# Designing a minibinder for a TfoX N-terminal domain

The site on this target, a TfoX N-terminal domain-containing protein from Terriglobia, combines flexible methionines, aromatic rings and exposed backbone with a rim of arginines. A binder has to fit the nonpolar surface while accommodating the polar groups around it. All structures here were predictions, and every change in binding came from a computational model's assessment of those interfaces, not from measurement.

Target sequence: MPNKKEYLEFVTDWLAPLGEISERGMMGGHVLYCDGVVFALVANNVLYLKADDVTRPRFEALGLGPFRPFPDNPGTMQFHLPPAEFFEDSEVMEEWGWAAVEVGRRAQAKRKPKGPRGRKKK

Starting 65-residue binder: QFFEGMSPEEQYEAQYDFVEEILKNEDEYDDDMIDVVLEPIEVFLSKVHNERLQIAYDKLKKKLQ

Co-folded model of the target and the binder:
């Protein structure tokens, strides 16, 4: 089921305190960036936050399961449901949202350096 | 799920098309987006045993390291 425009606009507006939010369509969903850093995924009108070994335990402790991109494939993506208050409490959003951005920054840091200016083309 | 509401055959075809799209058009995607999908692609390829796509995946993964 494709993501609704209204849902994407709502999510983007809600996340705006984190920085410049942008999106890129990917077959089956949308990937969200904050200041050029991938930190979230929207699929079937559900937001998921990027996680790694540092943050995954607190998602798991609350039963916030990972996104599974394929129905009969055990593979997951490292994106987890946000906590229940995420869309009701801006302080919860900022805490968990910023943590997801930090996950994205750690992921960028693990790749080979390309230079301080990056290589983002049009 | 990306492909909710499809028959098993349709789901397989959608998965194959997704993996093929990414691996054959990697330069159309930024490194962060590619990194996000590497694990799901690896798992799919382990099931289908397609040597050509596996070689493309291995090359892409090495490029991102």
């Amino acid at each position: 089921m494709p993501n609704k425009k209204e849902y994407l606009e709502f999510v983007t507006d809600w996340l705006a305190p984190l920085g410049e939010i942008s999106e890129r369509g990917m077959m089956g969903g949308h990937v969200l960036y904050c200041d050029g850093v991938v930190f979230a995924l929207v699929a079937n009108n559900v937001l998921y936050l990027k996680a790694d070994d540092v943050t995954r335990p607190r998602f798991e402790a609350l039963g916030l399961g990972p996104f599974r991109p394929f129905p009969d494939n055990p593979g997951t993506m490292q994106f987890h449901l946000p906590p229940a208050e995420f869309f009701e409490d801006s302080e919860v959003m900022e805490e968990w949202g910023w943590a997801a951005v930090e996950v994205g920054r750690r992921a960028q840091a693990k790749r080979k350096p390309k230079g301080p200016r990056g290589r983002k083309k049009k | 799920q990306f492909f909710e509401g499809m028959s098993p055959e349709e789901q397989y075809e959608a998965q194959y098309d997704f993996v093929e799209e990414i691996l054959k058009n990697e330069d159309e995607y930024d490194d962060d987006m590619i990194d996000v999908v590497l694990e799901p692609i690896e798992v799919f390829l382990s099931k289908v045993h397609n040597e050509r796509l596996q070689i493309a995946y291995d090359k892409l993964k090495k490029k991102l390291q």

Each mutant was made from, and compared with, the best design so far, called the reference. Substitutions always refer to the binder.

## The N-terminus and the start of helix 2

The first mutant combined D to L at position 30 with D to H at position 32, and the modelled interaction got weaker. In the loop before helix 2, L30 still packed against target Y33 but could not hydrogen-bond to it. H32 reached the backbone of target V38 but gave up a salt bridge to R111 and a hydrogen bond to Q108. Either change could have been responsible, and the starting design remained the reference.

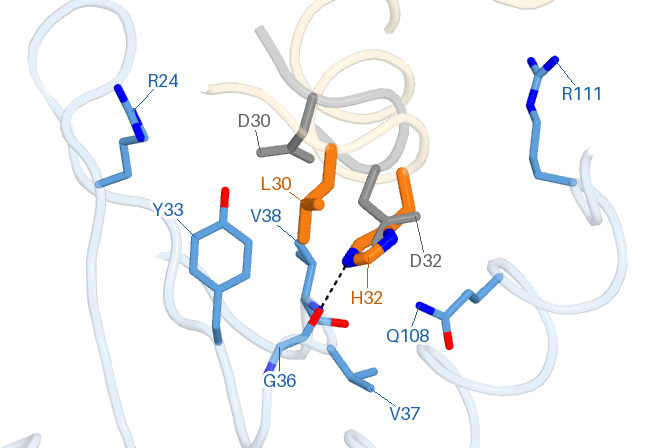
D to L at position 30 and D to H at position 32 near target Y33, V38, Q108 and R111, with old side chains gray, new ones orange and target residues blue. Each close-up shows one of several predicted models, with close polar atoms joined by dashes; some don't hold up in repeat predictions, and the text doesn't count them.

Q to H at position 1, with D to Y at position 30, gave an expected stronger binder and a new reference. H1 kept a backbone hydrogen bond to target N44 and packing on P71, while adding a hydrogen bond to the R68 backbone and contact with F70. Y30 lost the hydrogen bond to target Y33 but packed against it and R119.

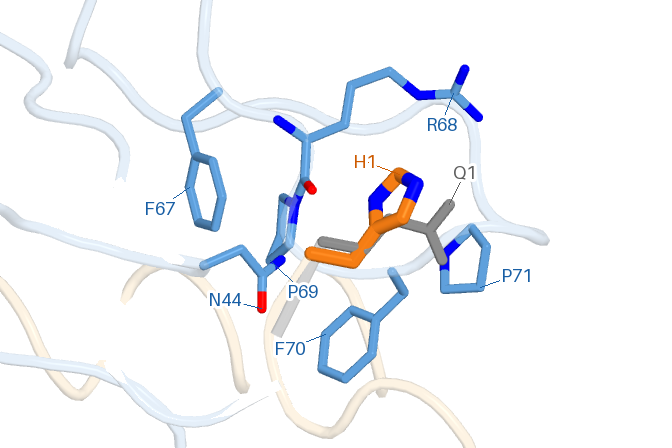
Q to H at position 1, beside target N44, R68, F70 and P71.

With F to V at position 2 and D to H at position 35, the modelled interaction became much weaker, and the binder could not be placed reliably. F2 had occupied a pocket lined by target M26, A43, F67, P69 and M77, which valine was probably too short to fill. The mutant also removed the helix 2 carboxylate that had paired position 35 with target R111.

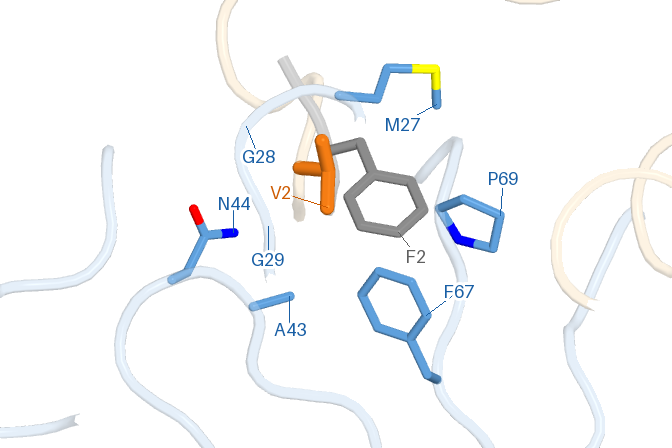
F to V at position 2, near target A43, F67 and P69.

## The helical face and the terminal pocket

Two substitutions in helix 2, M to F at position 33 and P to A at position 40, strengthened the modelled interaction and were both carried forward. F33 kept the methionine's contacts with target R24, M26 and V31 and added G25 and Y33, suggesting that a flat ring covered this strand surface better. A40 retained only target M77, losing P69 and F70, but alanine generally suits a helix better than proline. Their contributions were not separated.

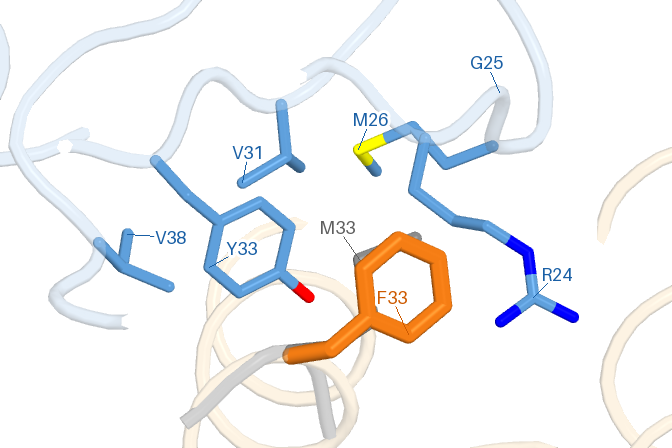
M to F at position 33, against target R24, G25, M26, V31 and Y33.

A to M at position 14 left the modelled interaction about the same and was not kept. Both side chains in this helix 1 position only grazed target M27, so the extra length found little to pack against.

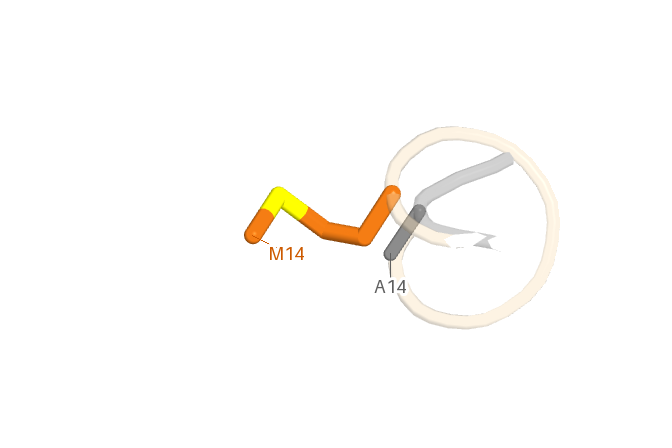
A to M at position 14, with no target residue close enough to be drawn.

A far weaker binder was expected from F to D at position 2 with D to G at position 35. D2 lost the pocket contacts and the backbone hydrogen bond to target P69, G35 made no consistent contact, and the binder shifted on the target. A carboxylate is poorly suited to a nonpolar pocket, and glycine may also have loosened helix 2.

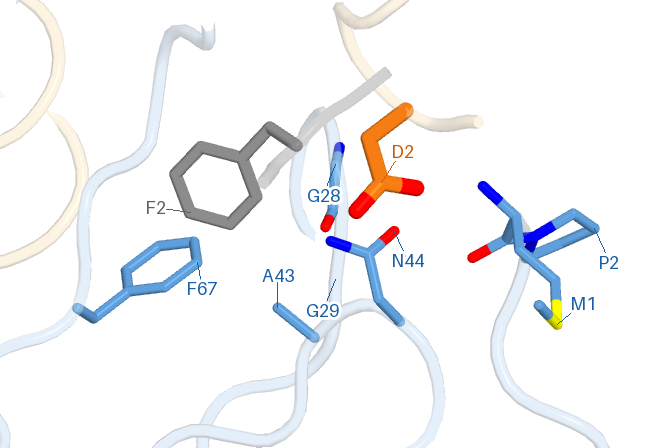
F to D at position 2, near target M1, G28, N44 and F67.

## The loop before helix 2

Y to D at position 30, restoring the original residue, made the modelled interaction stronger and gave the next reference. The tyrosine had packed against target Y33 and K121, whereas the aspartate recovered the hydrogen bond to Y33. This single substitution suggested that a short acceptor suited the spot, and that the second mutant had owed its gain to H1.

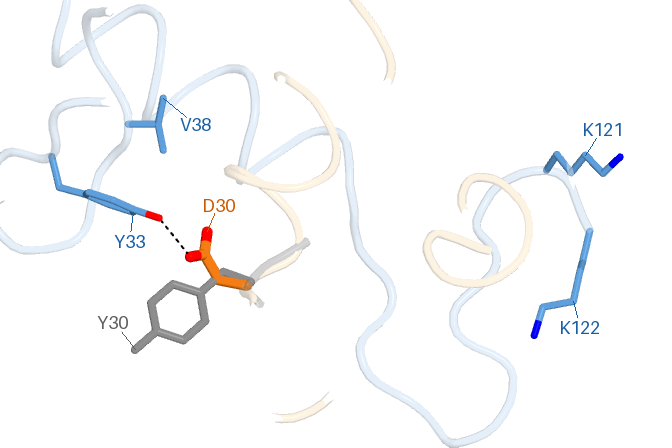
Y to D at position 30, near target Y33 and K121.

## Around target M27 and F70

The mutant with F to Y at position 18 and F to W at position 44 was expected to be a weaker binder. In helix 1, Y18 kept contact with target M26 and M27 and added a hydrogen bond to the G25 backbone. In helix 2, W44 packed on target F70 as before. Binder F2 lost target G28 and binder V37 lost M27, so the larger side chains may have disturbed neighboring packing.

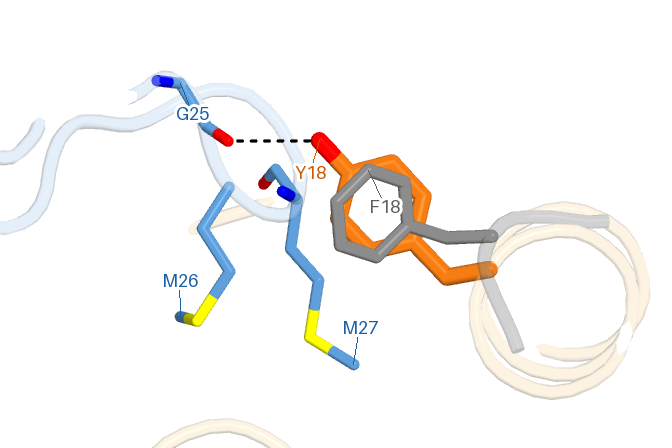
F to Y at position 18, beside target G25, M26 and M27.

No appreciable change in the modelled interaction followed H to Y at position 1 with E to D at position 4. Y1 exchanged the hydrogen bond to the target R68 backbone for broader packing along R68 to P71, while position 4 stayed marginal to M1 and N44. Neither was retained.

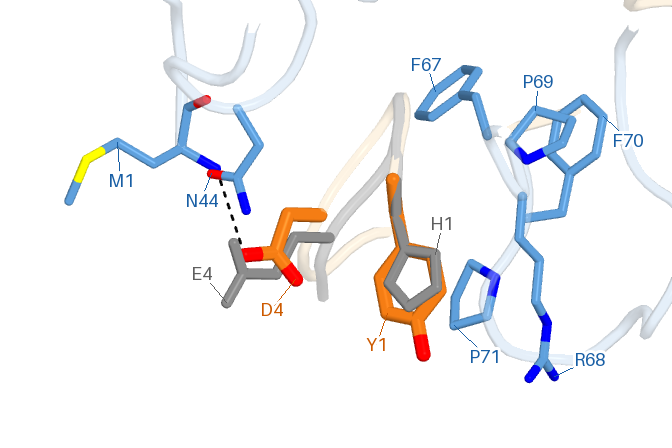
H to Y at position 1 and E to D at position 4, near target M1, N44 and R68 to P71.

V to L at position 37 and F to I at position 44 together weakened the modelled interaction. L37 held target M26 but lost M27, as did binder Q15 and I41, while I44 still touched F70. Both substitutions preserved hydrophobicity, so shape probably mattered here. The reference was unchanged.

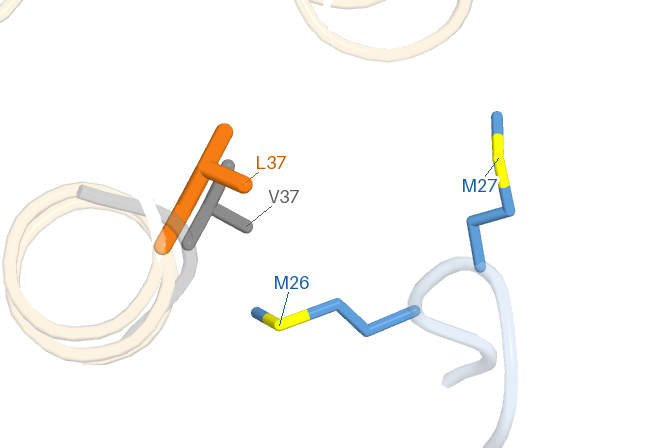
V to L at position 37, beside target M26 and M27.

## The polar rim and the middle of helix 2

E to K at position 4, paired with E to I at position 28, was expected to bind about as well as the reference and was set aside. Position 4 remained at the fringe despite its reversed charge. Loop position 28 hydrogen-bonded to target R24 through its own backbone, which isoleucine could do equally well.

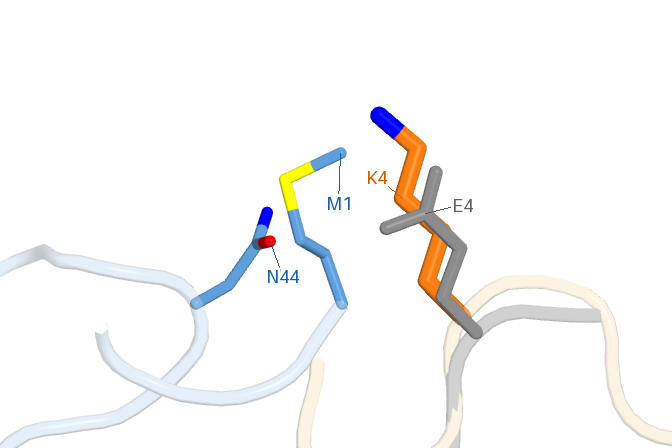
E to K at position 4, near target M1 and N44.

The modelled interaction also held level with D to A at position 32 and Q to D at position 65, and neither was adopted. A32 kept only target V38, losing Q108 and the R111 salt bridge, while the C-terminal residue stayed clear of the target. That salt bridge therefore appeared dispensable, and its loss alone was unlikely to explain the first mutant.

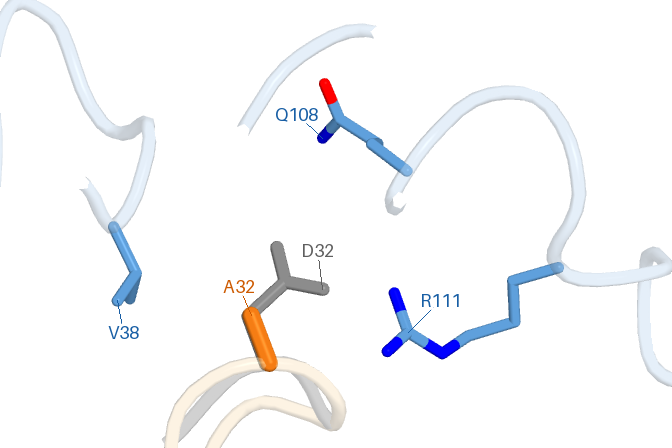
D to A at position 32, near target V38, Q108 and R111.

Y to L at position 29 with V to Y at position 36 produced a much weaker modelled interaction. L29 lost most of the loop tyrosine's packing against target R24. Y36 added target L41 and M77 to the valine's M26, V31 and F79, but binder F2 lost M26 and binder F33 lost G25. The bulky ring may have crowded its neighbors, although position 29 could have shared the cost.

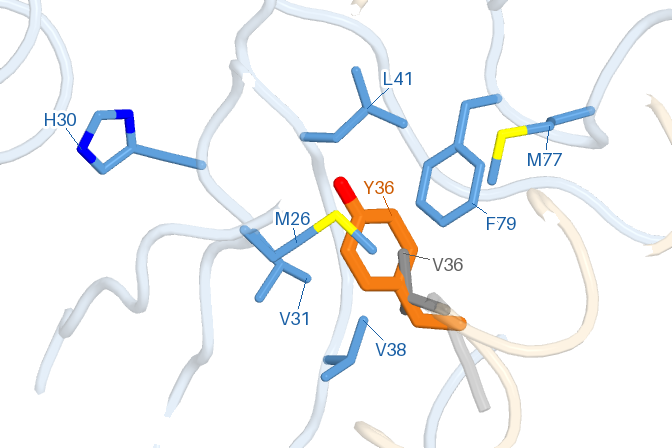
V to Y at position 36, among target M26, V31, L41, M77 and F79.

## The edges of the interface

Expected binding was essentially unchanged by H to I at position 1 and L to Q at position 64, so the reference stood. I1 touched only target P71, and position 64 in helix 3 remained peripheral to R111. As with Y1, the histidine's hydrogen bond seemed unnecessary, leaving its earlier apparent advantage over glutamine unexplained by the contacts.

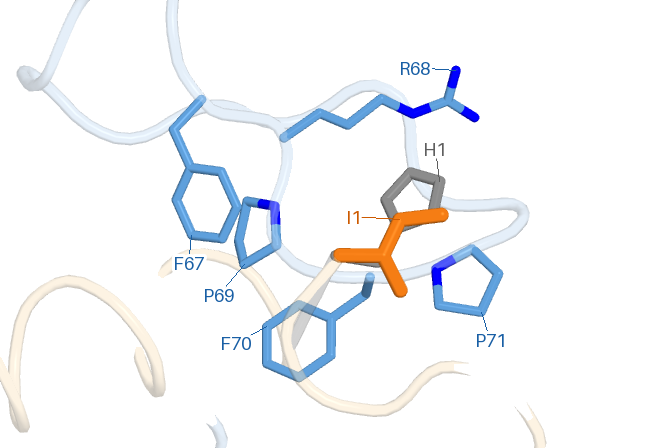
H to I at position 1, beside target R68, F70 and P71.

D to Y at position 35 and E to K at position 39 made little difference to the modelled interaction and were dropped. Y35 packed on target R111 in place of the salt bridge, and K39 lost a hydrogen bond to the Q78 backbone and most contact with M77. This tolerance pointed toward position 2 as the main cause of the large losses in the third and sixth mutants.

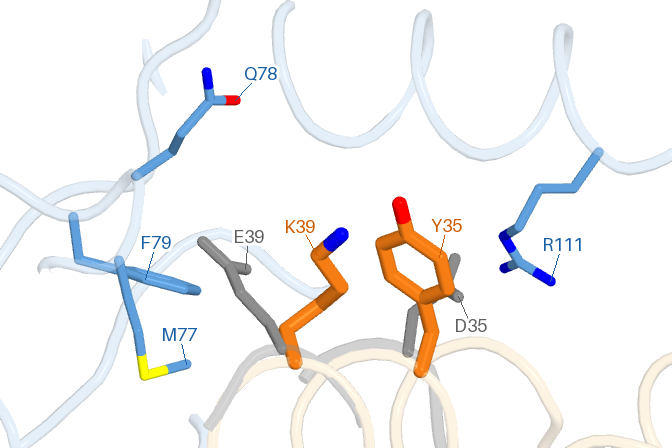
D to Y at position 35 and E to K at position 39, near target M77, Q78 and R111.

E to D at position 28 gave neither a stronger nor a weaker expected binder and was not taken forward. Shortening the side chain left its backbone hydrogen bond to target R24 intact.

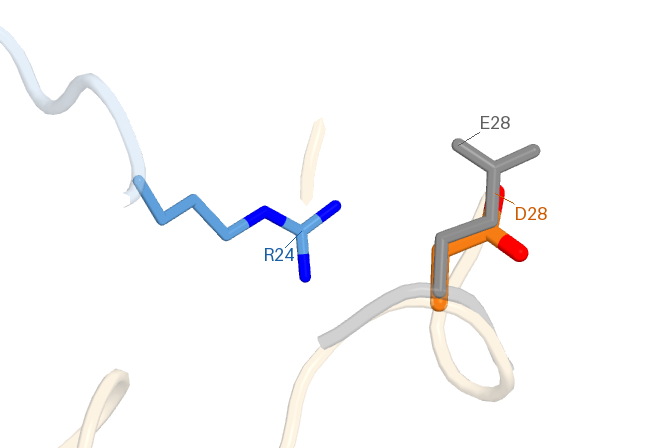
E to D at position 28, beside target R24.

For E to K at position 28 with L to F at position 64, the modelled interaction again stayed similar, as did the reference. K28 kept the same backbone bond despite placing a positive charge near target R24, and F64 found no lasting partner.

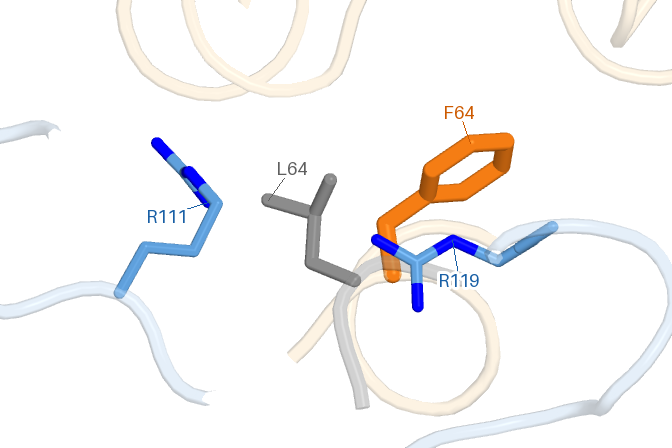
L to F at position 64, with target R111 and R119.

## The pocket and the surface around target R24

F to M at position 2 and F to D at position 33 sharply weakened the modelled interaction. M2 kept the backbone bond to target P69 but packed only on M27 and F67. D33 gained a salt bridge to target R24 and a hydrogen bond to Y33, yet lost G25 and V31, while binder D30 lost its hold on Y33. The new polar bonds apparently could not replace the packing of two rings.

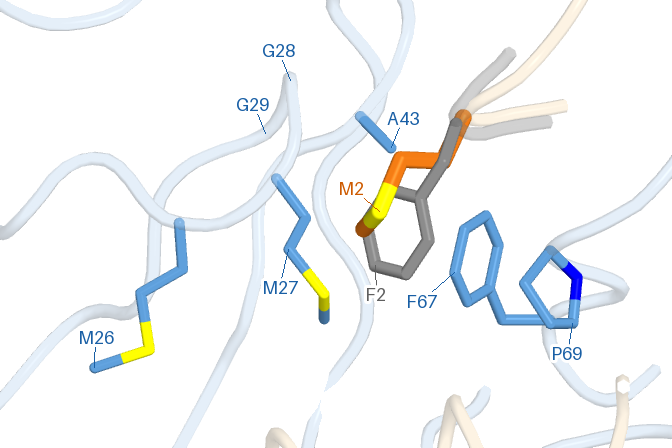
F to M at position 2, near target M27, F67 and P69.

E to M at position 4 with E to W at position 28 was expected to be a weaker binder. M4 packed against target N44 and W28 kept the backbone bond to R24, but binder F2 lost target G28 and A43. These larger nonpolar side chains may have unsettled the pocket contacts, though neither position's own contacts explained the loss.

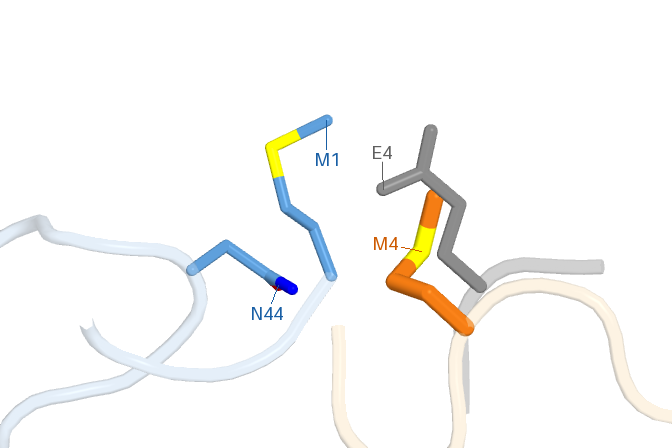
E to M at position 4, near target M1 and N44.

## The final interface

The best design was the seventh mutant, which differed from the start by Q to H at position 1, M to F at position 33 and P to A at position 40. It was expected to be a far stronger binder, and its interface was predicted with confidence.

Final sequence: HFFEGMSPEEQYEAQYDFVEEILKNEDEYDDDFIDVVLEAIEVFLSKVHNERLQIAYDKLKKKLQ

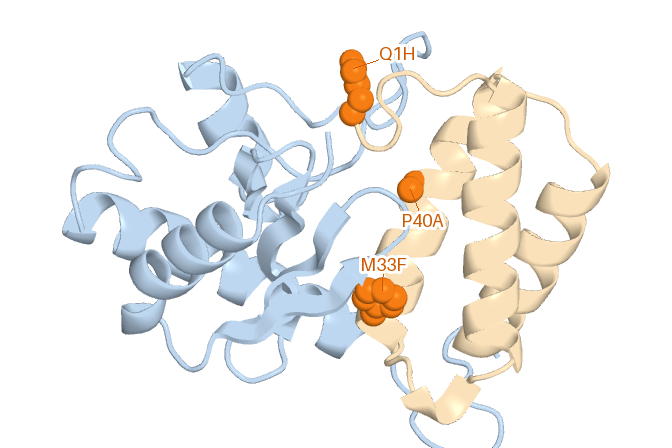
The final complex, with the target pale blue, the binder pale orange and side chains that differ from the start as orange spheres.

The predictions favored a well-fitted nonpolar core. Binder F2 filled the pocket around target F67, P69 and M77, and binder F33 covered R24 to M26 and V31. Compact V36, V37 and A40, with F18 and F44, completed the packing on target M26, M27, F70, M77 and F79. At the rim, the predictions preferred aspartate to tyrosine at position 30 for its apparent role in hydrogen-bonding to target Y33, and accepted histidine, tyrosine or isoleucine at position 1.

Charges at binder positions 4, 28, 32, 35 and 39 appeared negotiable. The predictions argued against replacing F2, putting an acid at position 33, enlarging position 36 alongside loss of Y29, reshaping the residues against target M27 and F70, or adding nonpolar bulk at positions 4 and 28 together. These cautions all came from paired substitutions, but they consistently favored preserving the fit of the core over adding new contacts.